A tyrosine exposed on the β-sheet of dynein light chain is the landmark of this binding site, lying among hydrophobic side chains beside a strand whose edge is free to pair with a partner. That protein, from a bilaterian animal, was the target for a minibinder of 66 residues. Every structure and every effect on binding described here was computed by prediction, and none was measured.

Target sequence: MSQHSHSSSSSDEDTKETKTENKAVIKKTDMNLEMQQAAVDATYAAMEAYEKEKDVAANVKREFDKKYSPTWNCFVGKDFGCYLTHQKGTFIYFLLMGKAVLLFKAGEYAADD

Starting binder sequence: MEVKYAKTFINKEGEQGMALVFEDVENGKTTYELWYLTYDGEELIFESDNLKEVVKVAEEFVKENQ

Here is the predicted structure of the unmutated complex.
């Protein structure tokens, strides 16, 4: 059974200037649409469950390791930088709840052997 | 598209920005492009066949815009 009945309690009237900021804005990706939706959904759920950005990122990484096999990396915040490699079709950068989210499956650099 | 470097920051206008460097390979030739992504747009800033050079330009761009 689907359970997307949001508890509509107290989502208003709190810190009201950005109450529409829980929409995801996808800025760059090579994921297919199903994977993009999974990334947004997992991150939304993690942001509901955890306050610290590192805990959000850890939860999203773990969900993706489980669903799409290891090894994923996730970054959440407003100011961060990294060098990276990623496997084809596994990169997404999006904005959610006033934060930047970067998620990708680590690539293998160098020869397979 | 293969992303090599990403730096997110809050720009001088108070908005989220990202300097994104990715590799593009056409006909066996590799180039690297620096793009600036904001909520409303995207802009190509610089490109070269030297990744280190493109990342250095990205770092200077971020410094000038945050």
């Amino acid at each position: 059974m689907s359970q997307h009945s949001h508890s509509s309690s107290s989502s208003d009237e709190d810190t009201k200037e950005t109450k529409t900021e829980n929409k995801a804005v996808i800025k760059k990706t090579d994921m297919n649409l199903e994977m993009q939706q999974a990334a947004v959904d997992a991150t939304y759920a993690a942001m509901e469950a955890y306050e610290k950005e590192k805990d959000v990122a850890a939860n999203v990484k773990r969900e993706f390791d489980k669903k799409y096999s290891p090894t994923w990396n996730c970054f959440v915040g407003k100011d961060f930088g990294c060098y990276l490699t990623h496997q084809k079709g596994t990169f997404i950068y999006f904005l959610l709840m006033g934060k930047a989210v970067l998620l990708f499956k680590a690539g293998e650099y160098a020869a397979d052997d | 598209m293969e992303v090599k470097y990403a730096k997110t920051f809050i720009n001088k206008e108070g908005e989220q920005g990202m300097a994104l460097v990715f590799e593009d390979v056409e006909n066996g030739k590799t180039t690297y492009e620096l793009w600036y992504l904001t909520y409303d747009g995207e802009e190509l800033i610089f490109e070269s066949d030297n990744l280190k050079e493109v990342v250095k330009v990205a770092e200077e761009f971020v410094k000038e815009n945050q």

In the starting model, the binder's first strand ran antiparallel to the target's edge strand. Binder Lys4, Ala6, Thr8 and Phe9 made main-chain hydrogen bonds with target Leu84, Cys82, Phe80 and Lys78, respectively. The binder's second and third strands covered the adjoining sheet face, where their Met18 and Leu37 met the landmark, target Tyr93. Each mutant was built on and compared with the best design so far, called the reference, which was initially the starting binder.

The first mutant, V3Y, was expected to reduce affinity sharply. Binder Val3, early in the first strand, had rested against target Leu84, His86 and Phe91, with its backbone hydrogen-bonded to His86. With tyrosine there, the binder docked differently. The new residue lay against target Gln87, Phe91 and Phe104 and formed hydrogen bonds to the backbones of target Leu84 and Gly107. The ring was probably too large for the original niche, and its new contacts came at the price of the original arrangement.

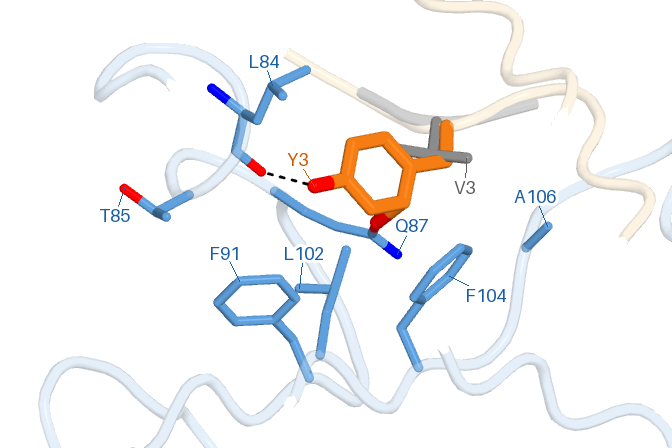
The V3Y mutation, with the old side chain in gray, the new one in orange and target residues, including Leu84, Gln87, Phe91 and Phe104, in blue. In every panel, a dashed line is a polar contact in that particular model; only those that persist from model to model count as bonds in the text.

With V3F, the prediction was a plain reduction in affinity. The binder again adopted another orientation, in which Phe3 touched target Phe91 and Phe104 and paired with the main chain of target Gly107, leaving the valine's partners Leu84 and His86 behind. Since both aromatic residues displaced the binder, the likely trouble was the bulk of the ring more than the tyrosine hydroxyl.

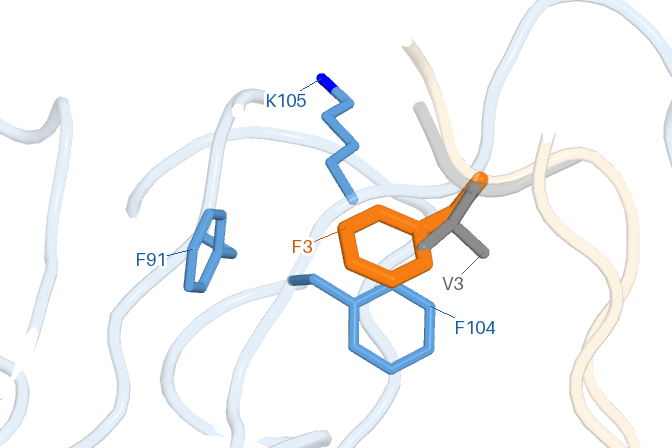
The V3F mutation with target Phe91, Phe104 and Lys105.

M18R, in the binder's second strand, was expected to reduce affinity greatly. Met18 had lain against target Tyr93, whereas the arginine mutant could not be placed reliably on the target, so it had no contacts to interpret. A long, charged side chain would plausibly be hard to accommodate between largely nonpolar sheet faces.

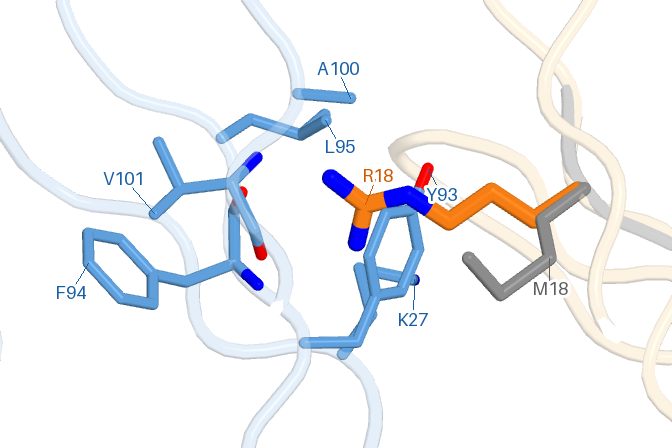
The M18R mutation with target residues including Lys27, Tyr93, Leu95 and Ala100.

Back in the first strand, V3T brought a large drop in predicted affinity. No dependable complex emerged to compare with the valine's packing against target Leu84, His86 and Phe91. Threonine has nearly the shape of valine but exchanges a methyl group for a hydroxyl, which suggests that this niche was sensitive to polarity as well as size.

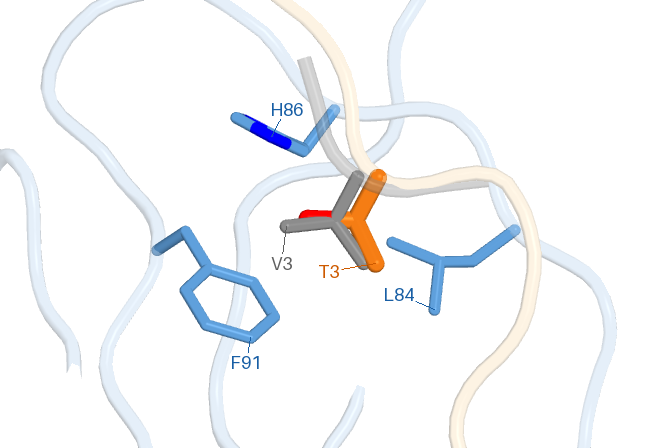
The V3T mutation with target Leu84, His86 and Phe91.

G17S was expected to leave affinity about the same, and it was not carried forward. Glycine and serine alike only grazed target Tyr93 from the binder's second strand. Nearby, binder Thr8 gained a hydrogen bond to the backbone of target Lys78 but lost touch with Tyr93, while binder Phe9 lost its main-chain bond to Lys78. These small exchanges may have roughly cancelled.

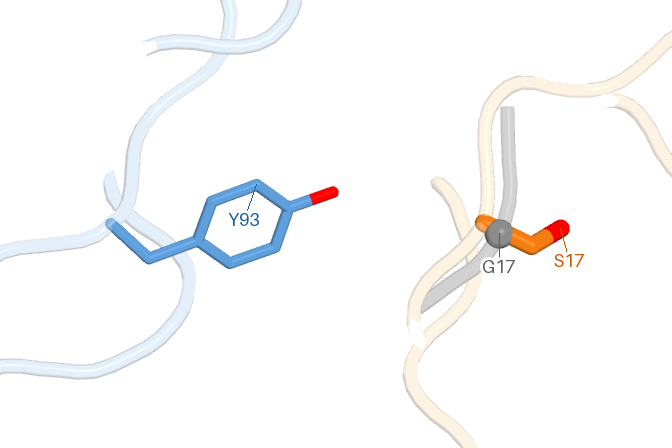
The G17S mutation with target Tyr93.

V3A was expected to enhance affinity, and this mutant became the reference. Alanine kept the valine's contacts with target Leu84 and Phe91 and its backbone hydrogen bond to target His86, although it no longer packed against the histidine. Binder Leu20 now reached Phe91 too, while binder Lys7 left target Gly81 and binder Phe9 lost its main-chain bond to target Lys78. A smaller side chain that was still nonpolar may have let the neighbouring strand settle onto the target.

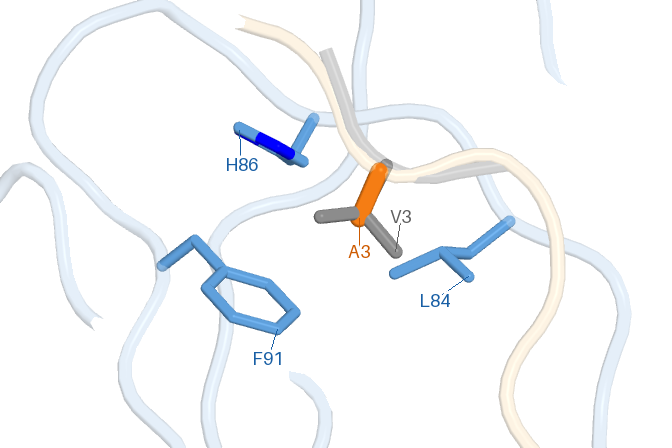
The V3A mutation with target Leu84, His86 and Phe91.

On the V3A background, T8Q lowered the expected affinity steeply. Binder Thr8 had both paired with the main chain of target Phe80 and leaned on that residue. In the mutant the binder sat differently, with Gln8 hydrogen-bonded to the backbone of target Cys74. Threonine is short, β-branched and well suited to a strand, and the longer glutamine probably could not fit the same space while maintaining the pairing.

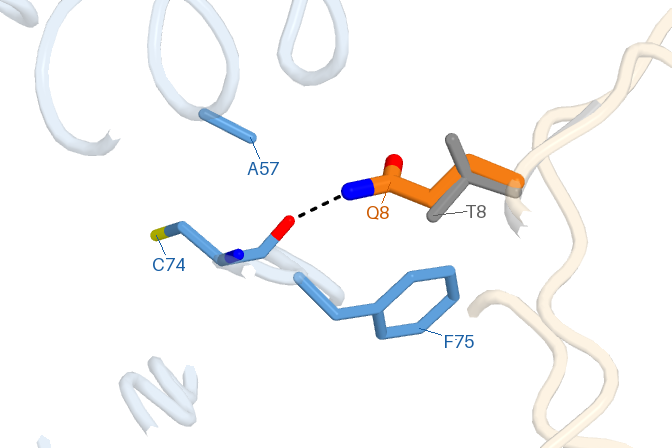
The T8Q mutation with target Ala57, Cys74 and Phe75.

Y39F, in the loop after the binder's third strand, was expected to reduce affinity severely. Tyr39 had covered target Val25 and Leu95 while its backbone bonded to target Lys27. Phe39 turned up in a different docking arrangement, against target Glu53, Gly77, Lys78 and Lys99 and paired with the main chain of Lys78. The original contacts did not explain why the hydroxyl mattered so much, since the tyrosine's hydrogen bond came from its backbone.

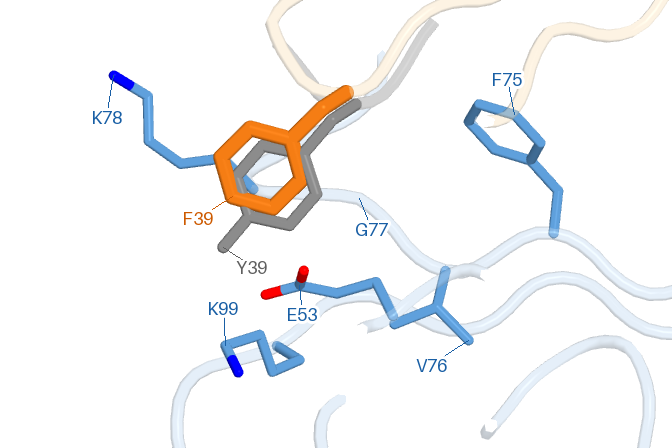
The Y39F mutation with target residues including Glu53, Gly77, Lys78 and Lys99.

At the same position, Y39W also gave much weaker predicted binding. The model found no convincing placement for this binder, so nothing showed whether the indole could cover target Val25 and Leu95. With both a smaller and a larger aromatic disfavored, the position seemed to depend on tyrosine's particular combination of shape and polarity.

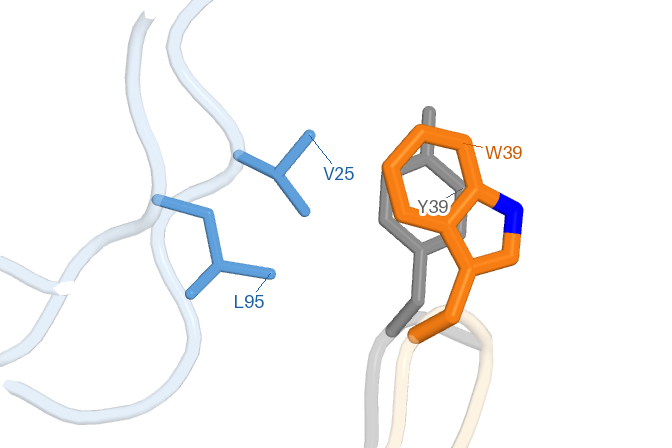
The Y39W mutation with target Val25 and Leu95.

For A3P, a large reduction in affinity was expected. Binder Ala3 had nestled against target Leu84 and Phe91 and bonded through its backbone to target His86, but the proline mutant had no well-defined binding mode. Although small and nonpolar, proline lacks an amide hydrogen and restricts the main chain, so it probably disturbed the strand just where pairing with the target began.

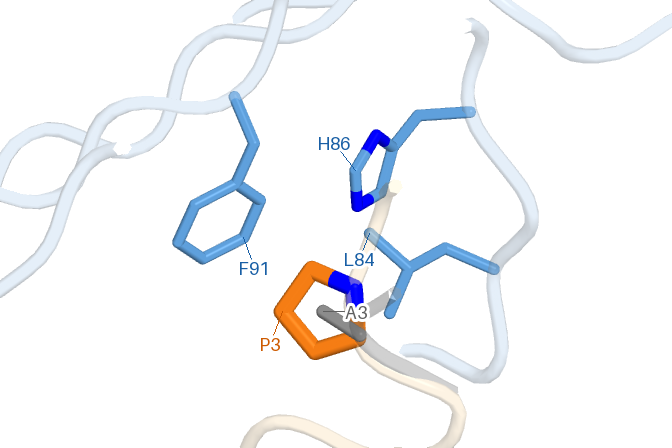
The A3P mutation with target Leu84, His86 and Phe91.

M18A was expected to enhance affinity greatly, making V3A+M18A the reference. Alanine still touched target Tyr93, as methionine had, and the informative changes were around it. Binder Leu20 gave up target Lys28 and gained contact with Tyr93. In the binder's first strand, Thr8 acquired a hydrogen bond to the backbone of target Lys78, and Phe9 recovered its main-chain bond to the same residue. Methionine may have been propping the sheets apart, so that trimming it improved both packing and strand pairing. That reading would also fit the poor showing of the long arginine here.

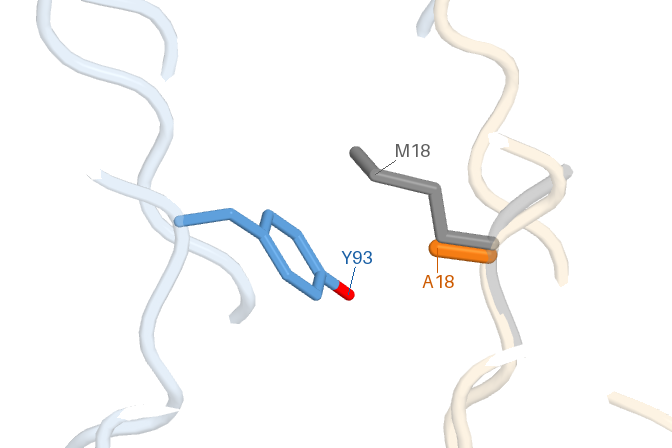
The M18A mutation with target Tyr93.

Added to this double mutant, L20V cut the predicted affinity heavily. From the binder's second strand, Leu20 had bridged target Phe91 and Tyr93, whereas valine merely brushed target Phe104 in a shifted complex. Target Lys27 also lost its contact with binder Leu37 and its hydrogen bond to the backbone of binder Gly41. Valine, shorter and branched nearer the main chain, apparently lacked the reach to span the aromatic pair.

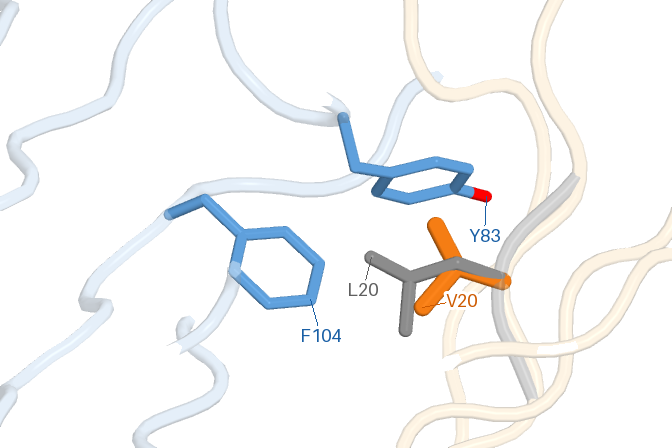
The L20V mutation with target Tyr83 and Phe104.

In the binder's helix, V55Y was expected to reduce affinity substantially. Val55 had sat against target Tyr83, but the tyrosine found no consistent partner and the binder slid from its position. Hydrogen bonds from binder Glu2 and Thr8 to the backbones of target His86 and Lys78 disappeared, as did the packing of binder Gln16 against Lys78. Losses at both ends of the paired strand suggest that the larger ring disturbed the seating of the whole binder.

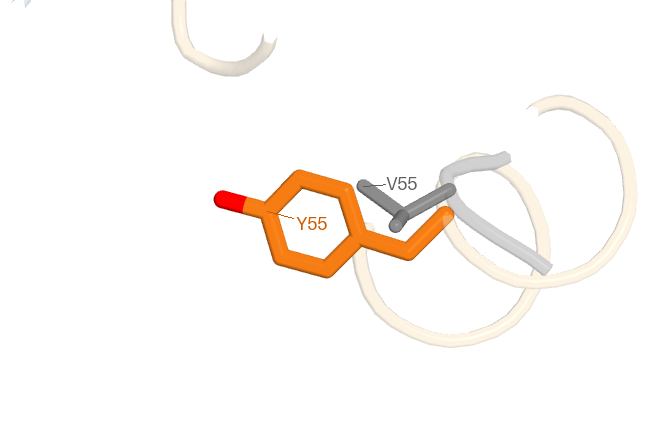
The V55Y mutation, showing the old and new binder side chains.

M1Y, at the binder's amino terminus, came out far lower in expected affinity. In the reference, Met1 lay against target Asp30, and with tyrosine the complex could not be modelled with confidence. A flexible, uncharged chain may fit this rim better than a rigid ring, though so modest a contact hardly accounted for the size of the effect.

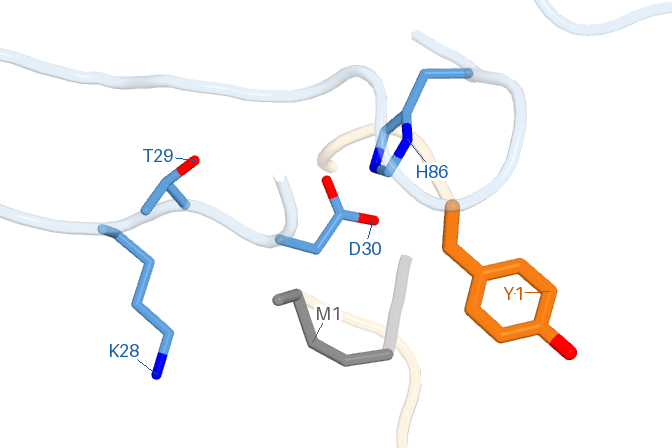
The M1Y mutation with target Lys28, Thr29, Asp30 and His86.

K7Q made little difference to predicted affinity, and the reference kept its lysine. In the binder's first strand, Lys7 had formed a salt bridge with target Asp79. Glutamine replaced it with hydrogen bonds to Asp79 and the backbone of target Phe80, while binder Glu2 lost its bond to the backbone of target His86. A neutral hydrogen-bonding group thus seemed able to stand in for the positive charge.

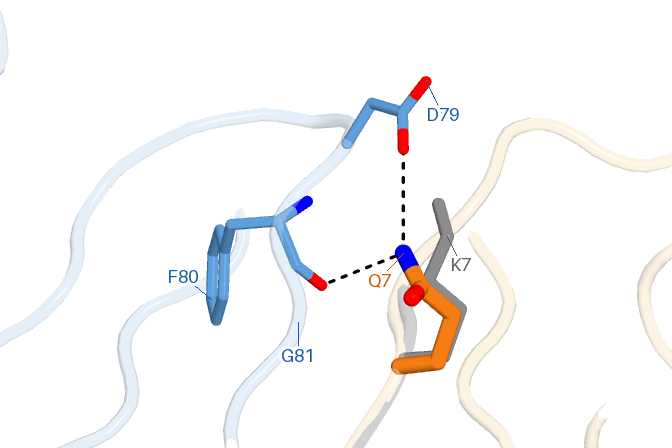
The K7Q mutation with target Asp79, Phe80 and Gly81.

M1E was expected to reduce affinity by a wide margin. The contact between binder Met1 and target Asp30 gave way to a model too uncertain to read. Repulsion between glutamate and that aspartate could have contributed, but neutral tyrosine had also fared badly, so loss of the methionine itself was the simpler inference.

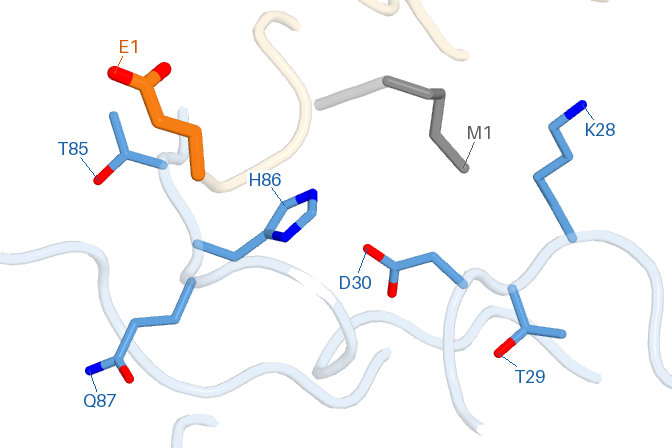
The M1E mutation with target residues including Lys28, Asp30, His86 and Gln87.

The best design overall was V3A+M18A, which had a confidently modelled interface and was expected to bind far more tightly than the starting binder.

Final binder sequence: MEAKYAKTFINKEGEQGAALVFEDVENGKTTYELWYLTYDGEELIFESDNLKEVVKVAEEFVKENQ

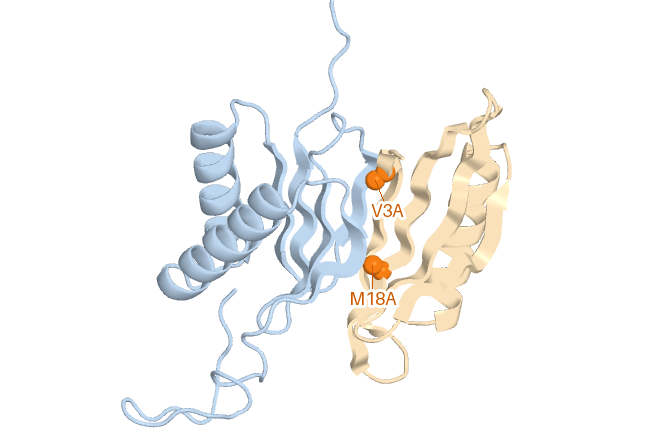
The whole final complex, with the target in pale blue, the binder in pale orange and the side chains of V3A+M18A as orange spheres.

For this target, the predictions favored a binder that paired a strand along target Lys78 to His86 and laid its sheet closely over target Phe91 and Tyr93. Alanine was the best residue tried at binder positions 3 and 18, facing those rings, while position 20 called for the reach of leucine to bridge them. Around this core, the models preferred the binder's compact Thr8 against target Phe80, its small hydrophobic Val55 against target Tyr83, its Tyr39 over target Val25 and Leu95, and its Met1 beside target Asp30. Binder position 7 accepted lysine or glutamine opposite target Asp79, and position 17 accepted glycine or serine. The predictions argued against aromatic, polar or proline residues at position 3, longer side chains at 8, 18 and 55, a shorter one at 20, and tyrosine or glutamate at 1. At position 39, even another aromatic ring was a poor substitute for tyrosine.